Binding the ECs1072 phage-associated protein with a minibinder

This site on the ECs1072 family phage-associated protein of Escherichia poses a mixed chemical problem. A loop and a terminal strand offer backbone hydrogen bonds, while nearby helices present charged and nonpolar side chains together. A binder must cover the nonpolar surface while satisfying the polar groups that it shields from water.

Target sequence: MSGNIYTLYKSHCENVGKYRGIEISGVVSSVEISKVESRATLLTLLDLVLHEHRKKFGTPYNQLNGKKALVHLILMKHHWMPKQINEMKFDELLLSIQDELTLDKISVTARLSRLEITNSSL

Starting 86-residue minibinder: SAIEDAFRNASGDQIIAQLARLFGQKFLDDYAQAVRLIRAEGRPEVRIWLHGPELGYDFNLIPRPDPNNPRAIKVTLRIYPYSDDN

Co-folded model of the target and the binder:
Amino acid sequence: MSGNIYTLYKSHCENVGKYRGIEISGVVSSVEISKVESRATLLTLLDLVLHEHRKKFGTPYNQLNGKKALVHLILMKHHWMPKQINEMKFDELLLSIQDELTLDKISVTARLSRLEITNSSL
Amino acid sequence: SAIEDAFRNASGDQIIAQLARLFGQKFLDDYAQAVRLIRAEGRPEVRIWLHGPELGYDFNLIPRPDPNNPRAIKVTLRIYPYSDDN
């Protein structure tokens, strides 16, 4: 699992960049790439949260694949009817679980790993 | 990883040299463009995002005000591993 976190993040960056028409390779726009990074981080956190949810509540007869994990998480958290949850827009669903989509809800091994090196002047 | 360790203590020149070894002329062209955007066009920040087979590199250039070197550029390199080193 831990070895795939950056792969998930990179895949989300690529998909968000493609969908929004934002170049993510070579010289990039700082403003636009920050938006891609923010969205990709959110989607990566969602994938990790839903993975843990499937591990905890999945059964051999219903593994909570795909959107089912998200619907079940929201059902357990808010006790809304499944029909209501399925009619919500994706961003509304993310808002309903915003407290779950934070780095402090993920184990250290699931956090995005990054090495930062800063050197003065060229 | 060994690549991350090699960059940890590297000077700016060593970072540029190592990225040029990894990405060739494409990196050198991107770097020259980034420097031009900062120095000639006054951009407050330029980022270069590079995608290697095992690591991602986010190379960030920011003008550094320096009366003795008004052309100085601060360089930050962020490295994103695709997997655990082990």
């Amino acid at each position: 699992m831990s070895g795939n976190i950056y792969t998930l993040y990179k895949s989300h960056c690529e998909n968000v960049g493609k969908y929004r028409g934002i170049e993510i390779s070579g010289v990039v726009s700082s403003v636009e790439i920050s938006k891609v990074e923010s969205r990709a981080t959110l989607l990566t956190l969602l994938d990790l949260v839903l993975h843990e949810h499937r591990k905890k509540f999945g059964t051999p007869y219903n593994q909570l694949n795909g959107k089912k994990a998200l619907v079940h998480l929201i059902l357990m958290k808010h006790h809304w009817m499944p029909k209501q949850i399925n009619e919500m827009k994706f961003d509304e669903l993310l808002l309903s679980i915003q407290d779950e989509l934070t780095l402090d809800k993920i184990s250290v091994t699931a956090r995005l790993s990054r090495l930062e090196i800063t050197n003065s002047s060229l | 990883s060994a690549i991350e360790d090699a960059f940890r203590n590297a000077s700016g020149d060593q970072i540029i040299a190592q990225l040029a070894r990894l990405f060739g002329q494409k990196f050198l062209d991107d770097y020259a463009q980034a420097v031009r955007l900062i120095r000639a066009e006054g951009r407050p920040e330029v980022r270069i995002w590079l995608h290697g087979p095992e690591l991602g590199y986010d190379f960030n250039l920011i003008p550094r005000p320096d009366p003795n070197n008004p052309r100085a550029i601060k360089v930050t390199l962020r490295i994103y591993p695709y997997s655990d080193d082990n």

All structures and binding outcomes here are computational estimates, and none has been measured.

Initially, binder Arg47 and Trp49 pair their backbones with target Val28 and Gly26, while the binder's third strand lies against target Tyr6, Arg114 and Leu115. Each variant is made from, and compared with, the current lead, the best design so far. Mutations are always in the binder, and target residues are labelled as such.

(1) Following Val46→Tyr and Arg47→His, the binder is predicted to bind more weakly. Loop residue Val46 only grazes target Val27, but Arg47 forms a salt bridge with target Glu37, which a shorter, mostly neutral histidine would probably lose. No reliable pose is available to confirm this.

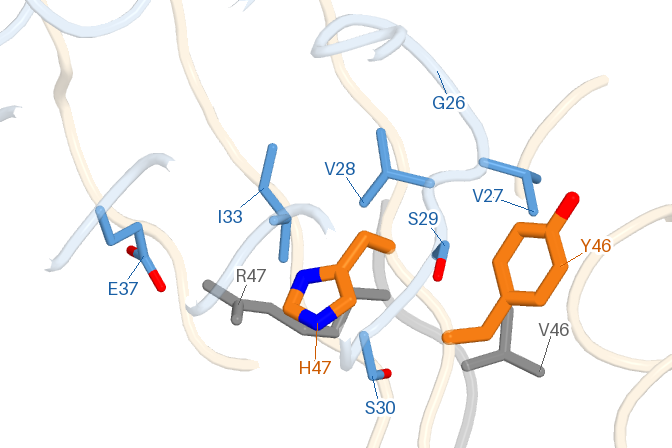
Arg47→His and Val46→Tyr on the earlier pose near target Val27, Val28 and Glu37, with old side chains gray, new ones orange and target residues blue. Throughout, dashed lines are the polar contacts of just the one model drawn; a bond that most other predictions lack is treated as absent in the text.

(2) In this binder, Asp30→Glu with Tyr80→Val reduces predicted binding. Asp30, in helix 3, rests on target Val27, and Tyr80, in strand 3, on target Tyr6. The variant's placement is uncertain, but valine may be too small to replace the aromatic contact.

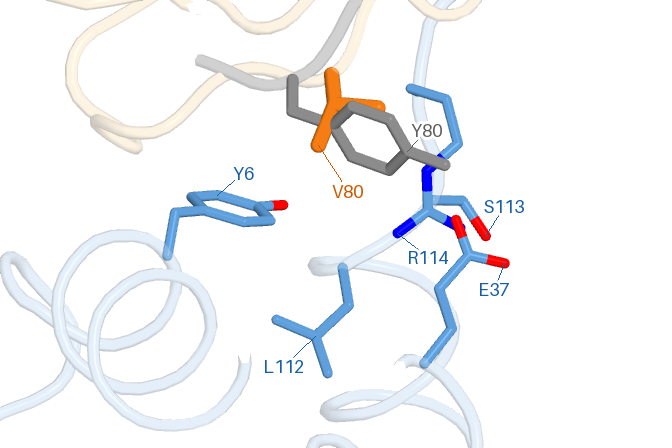
Tyr80→Val near target Tyr6, Leu112 and Ser113.

(3) The Ile38→Leu, Val75→Ile variant shows far better predicted binding and becomes the current lead. Position 38, in helix 3, makes no lasting target contact in either form. In strand 3, Val75 merely brushes target Ile117 and Thr118, whereas Ile75 pairs its backbone with target Asn119. The pose shifts, and Glu4 gains a salt bridge to target Arg114. The larger side chain may help seat the strand, although neither mutation is tested alone.

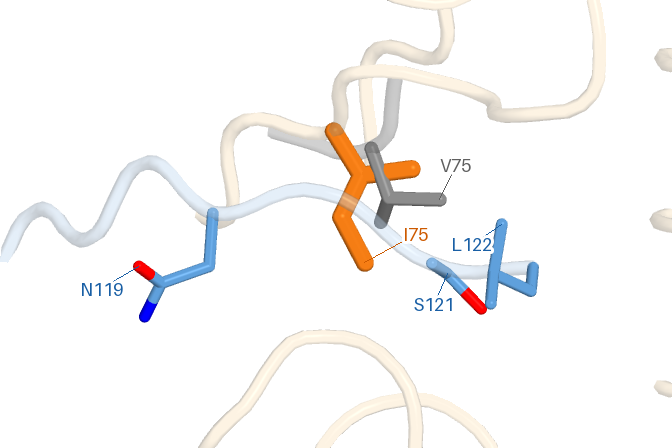
Val75→Ile near target Asn119, Ser121 and Leu122.

(4) After Glu4→Pro and Arg8→Ala, the binder is expected to bind far more loosely. Position 4, in helix 1, loses its packing and salt bridge with target Arg114, and loop position 8 loses faint contact with target Leu115 and Ile117. Proline lacks the charge and may also distort the helix.

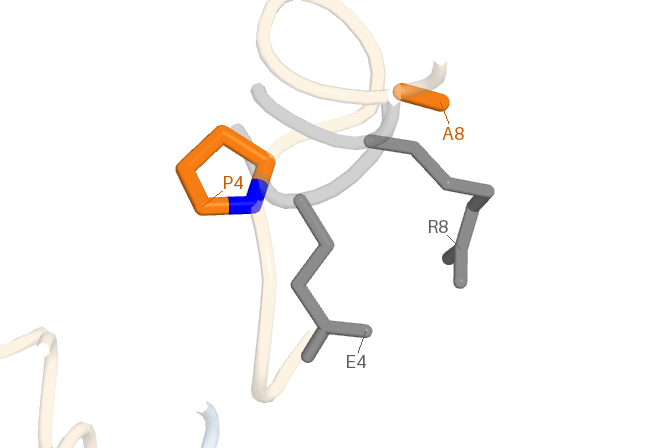
Glu4→Pro and Arg8→Ala, with the old binder laid onto the new pose.

(5) Once Ile16→Leu and Gln33→Phe are made, the binder is predicted to grip about as tightly as the current lead, which stays. Position 16 still skims target Ser121, and position 33 still lies on target Val27. The aromatic ring finds no new partner.

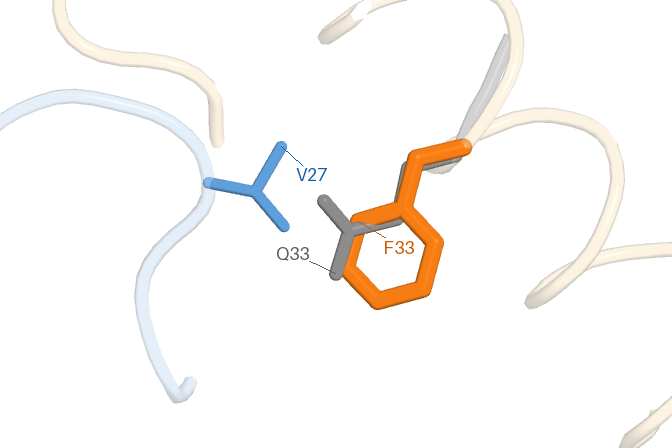
Gln33→Phe beside target Val27.

(6) Judged against the current lead, Asp13→Gln with Asp85→Trp confers diminished predicted binding. Position 13, in helix 2, gives up hydrogen bonds to target Ser121 and Leu122. Loop position 85, formerly marginal, now lies against target Met1, Gly3, Ile5, Leu48 and His51, but the pose moves and Glu4 loses its salt bridge. The new patch apparently fails to repay these losses.

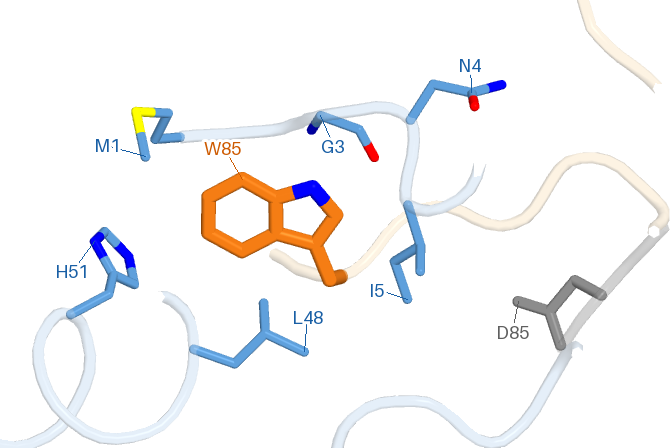
Asp85→Trp near target Met1, Gly3, Ile5, Leu48 and His51, with the old binder laid onto the new pose.

(7) Following Arg71→Trp and Ala72→Gln, the binder is predicted to bind far more weakly. Both original loop residues lightly touch the target's C-terminal end. Trp71 finds no stable partner, and Gln72 meets target Thr118 in a shifted pose that breaks the links from Glu4 to target Arg114 and from Ala10 to target Asn119. The added bulk may fit poorly here.

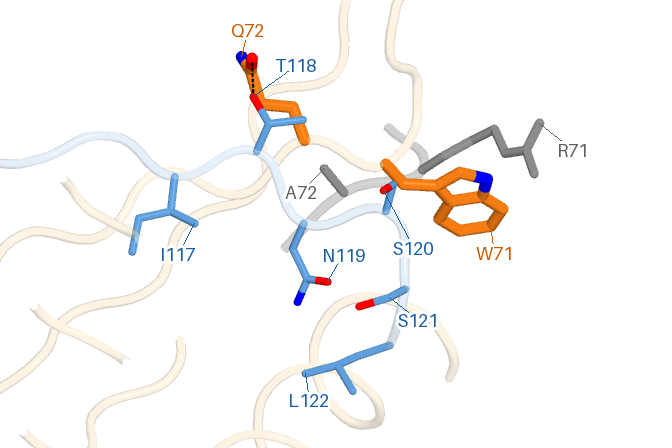
Ala72→Gln and Arg71→Trp near target Ile117 through Leu122.

(8) In this binder, Arg8→Ala with Lys74→Glu sharply reduces computed binding. Lys74, in strand 3, lies on target Thr118, whereas Glu74 ends up at target Leu112, and Ala8 grazes target Arg111. The Glu4 and Ala10 links are lost again. Charge reversal may disfavor the original strand alignment, but Arg8→Ala could also contribute.

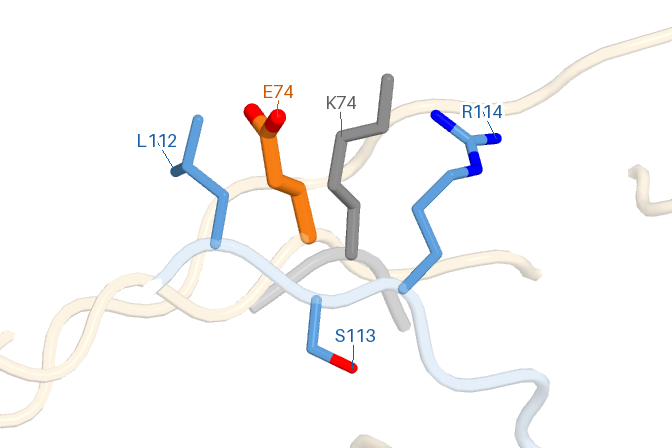
Lys74→Glu near target Leu112, Ser113 and Arg114, with the old binder laid onto the new pose.

(9) The Ala20→Ile, His51→Asn variant shows better predicted binding and becomes the current lead. In strand 1, Asn51 keeps histidine's hydrogen bonds to target Lys10 and the target Ile24 backbone but no longer leans on target Ser25. Nearby Trp49 gains packing against target Lys10 and Ile33, perhaps because the compact amide leaves it room. Position 20 has no persistent target contact before or after, though it could act through helix 2.

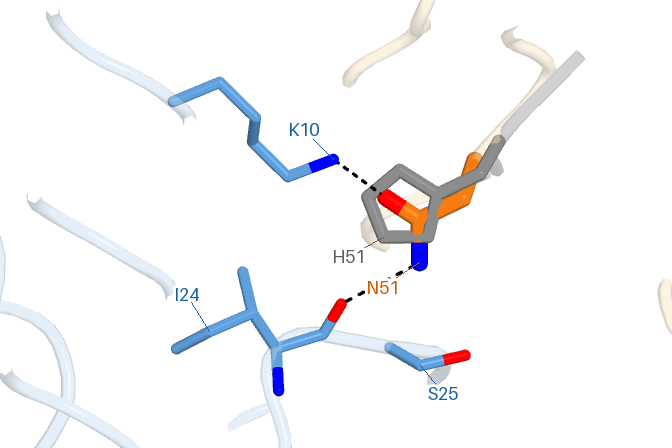
His51→Asn near target Lys10, Ile24 and Ser25.

(10) After Glu4→Pro and Asn69→Asp, the binder is expected to bind far more loosely, and no dependable pose emerges. Loop residue Asn69 has no regular target partner, while Glu4 engages target Arg114 and Leu115. A second large loss with proline casts suspicion on that mutation without isolating it.

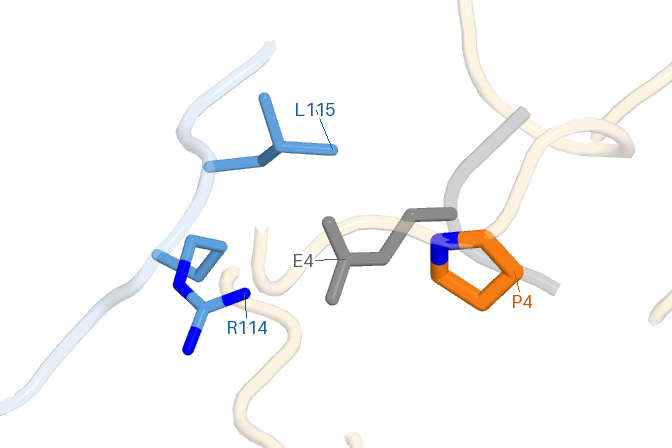
Glu4→Pro on the earlier pose near target Arg114 and Leu115.

(11) Once Phe7→Tyr and Thr76→Ile are made, the modelled grip is far looser than the current lead's. Phe7 only skims target Ile117, but Thr76, in strand 3, contacts target Glu116 and hydrogen-bonds to target Thr118. Losing threonine's hydroxyl is a plausible cause, though the new pose is unresolved.

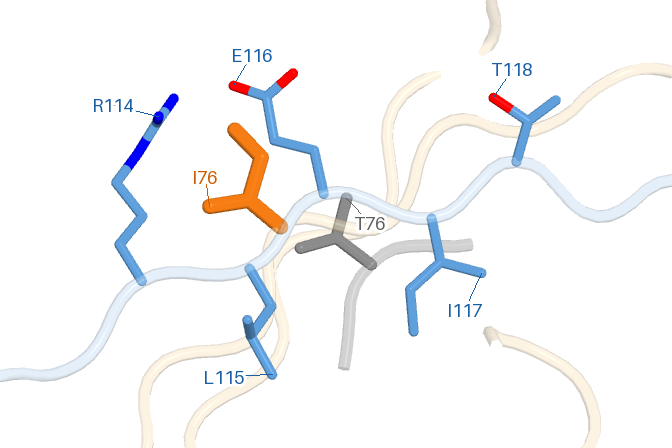
Thr76→Ile near target Glu116, Ile117 and Thr118.

(12) Judged against the current lead, Phe7→Lys with Val46→Ile confers essentially no change in predicted binding and is not kept. Both positions go from marginal to definite contact: Lys7 hydrogen-bonds to target Ser113, and Ile46 engages target Val27 and Ser30. The altered pose sacrifices the Glu4 salt bridge and the Ala10 hydrogen bond, so gains and losses seem to cancel.

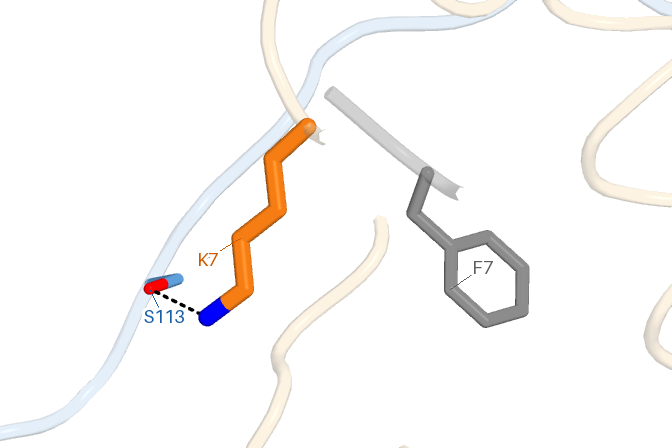
Phe7→Lys beside target Ser113, with the old binder laid onto the new pose.

(13) Following Asp58→Leu and Ile75→Asn, the binder is predicted to bind far more weakly and cannot be placed reliably. Asp58, in strand 2, makes a hydrogen bond to target Tyr6 and a salt bridge to target Lys10, neither of which leucine's side chain can supply. Asparagine could keep Ile75's backbone bond to target Asn119, but generally suits strands less well.

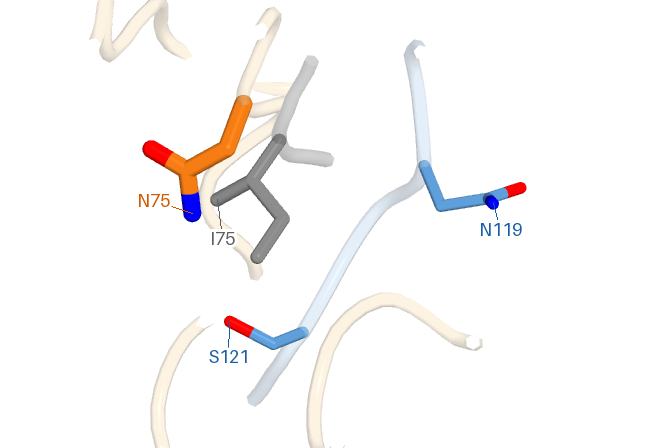
Ile75→Asn near target Asn119 and Ser121.

(14) In this binder, Lys74→Ala with Asp84→Lys greatly reduces predicted binding and leaves the pose uncertain. Alanine removes most of the side chain that covers target Thr118, while lysine at loop position 84 may disturb a hydrogen bond to target Asn4. Either could explain the loss.

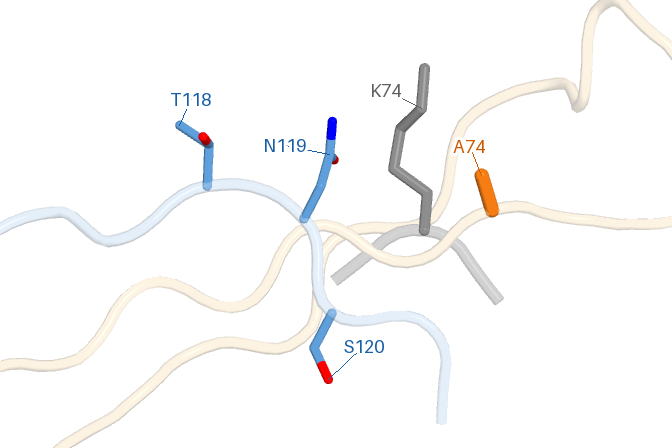
Lys74→Ala near target Thr118, Asn119 and Ser120.

(15) The Ser11→Thr, Arg71→Asn variant shows essentially unchanged predicted binding, and the current lead stays. These loop positions remain in glancing contact with target Asn119 and Leu122, respectively. A new backbone bond from Gly12 to target Ser120 brings no evident benefit.

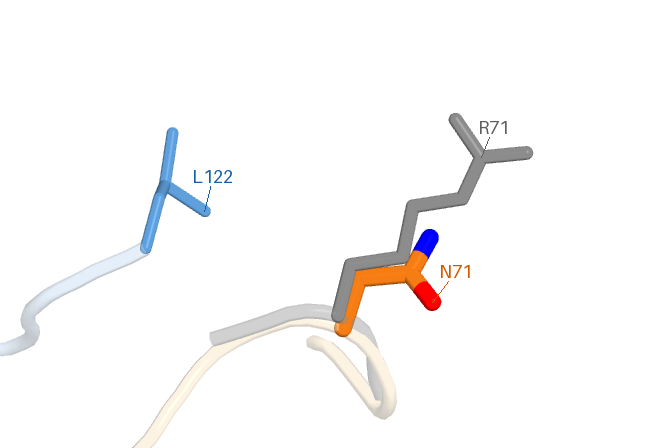
Arg71→Asn beside target Leu122.

(16) After Tyr31→Phe and Asn51→Leu, the binder is expected to bind more loosely. Position 31, in helix 3, goes from brushing target Ser121 to resting on target Leu122 as the pose shifts. Leu51 touches target Lys10 but loses the hydrogen bonds that both histidine and asparagine make, suggesting that this position needs polarity.

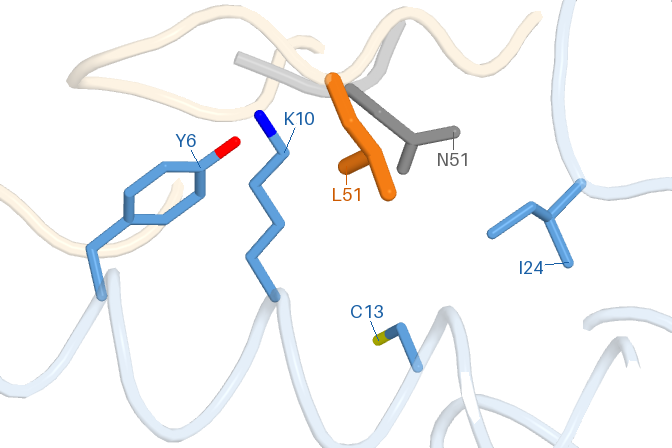
Asn51→Leu near target Tyr6, Lys10, Cys13 and Ile24, with the old binder laid onto the new pose.

The best design is variant 9, which carries Ala20→Ile, Ile38→Leu, His51→Asn and Val75→Ile. It has a confidently modelled interface and is predicted to bind far better than the starting design.

Final sequence: SAIEDAFRNASGDQIIAQLIRLFGQKFLDDYAQAVRLLRAEGRPEVRIWLNGPELGYDFNLIPRPDPNNPRAIKITLRIYPYSDDN

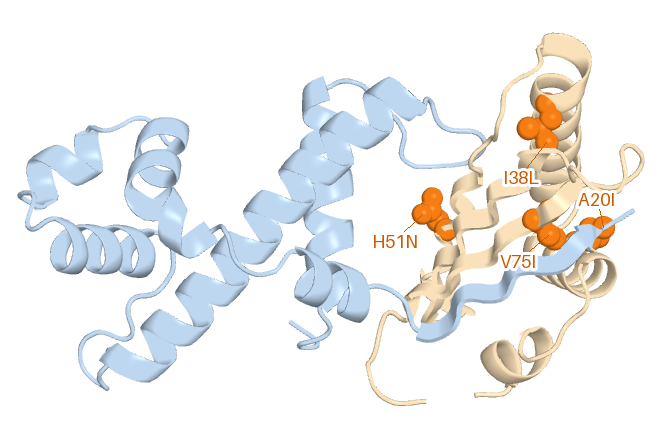
The final complex, with the target pale blue, the binder pale orange and side chains that differ from the start as orange spheres.

The predictions favor backbone pairing at two places: binder Ile73, Ile75, Leu77 and Ile79 along the target's terminal strand, and binder Arg47 and Trp49 along the loop bearing target Gly26 and Val28. Around this frame, the favored design keeps aromatic rings at binder positions 49, 80 and 82 and a branched nonpolar residue at 75. Its charges are complementary, with binder Glu4, Arg47, Asp58 and Arg78 facing target Arg114, Glu37, Lys10 and Glu116, respectively. Hydrogen-bonding side chains appear preferable at binder positions 13, 51 and 76, as does lysine at 74.

The predictions disfavor proline at binder position 4, added bulk across 71 and 72, and nonpolar replacements for hydrogen-bonding groups. Because the mutations come in pairs, each single-position preference remains an inference.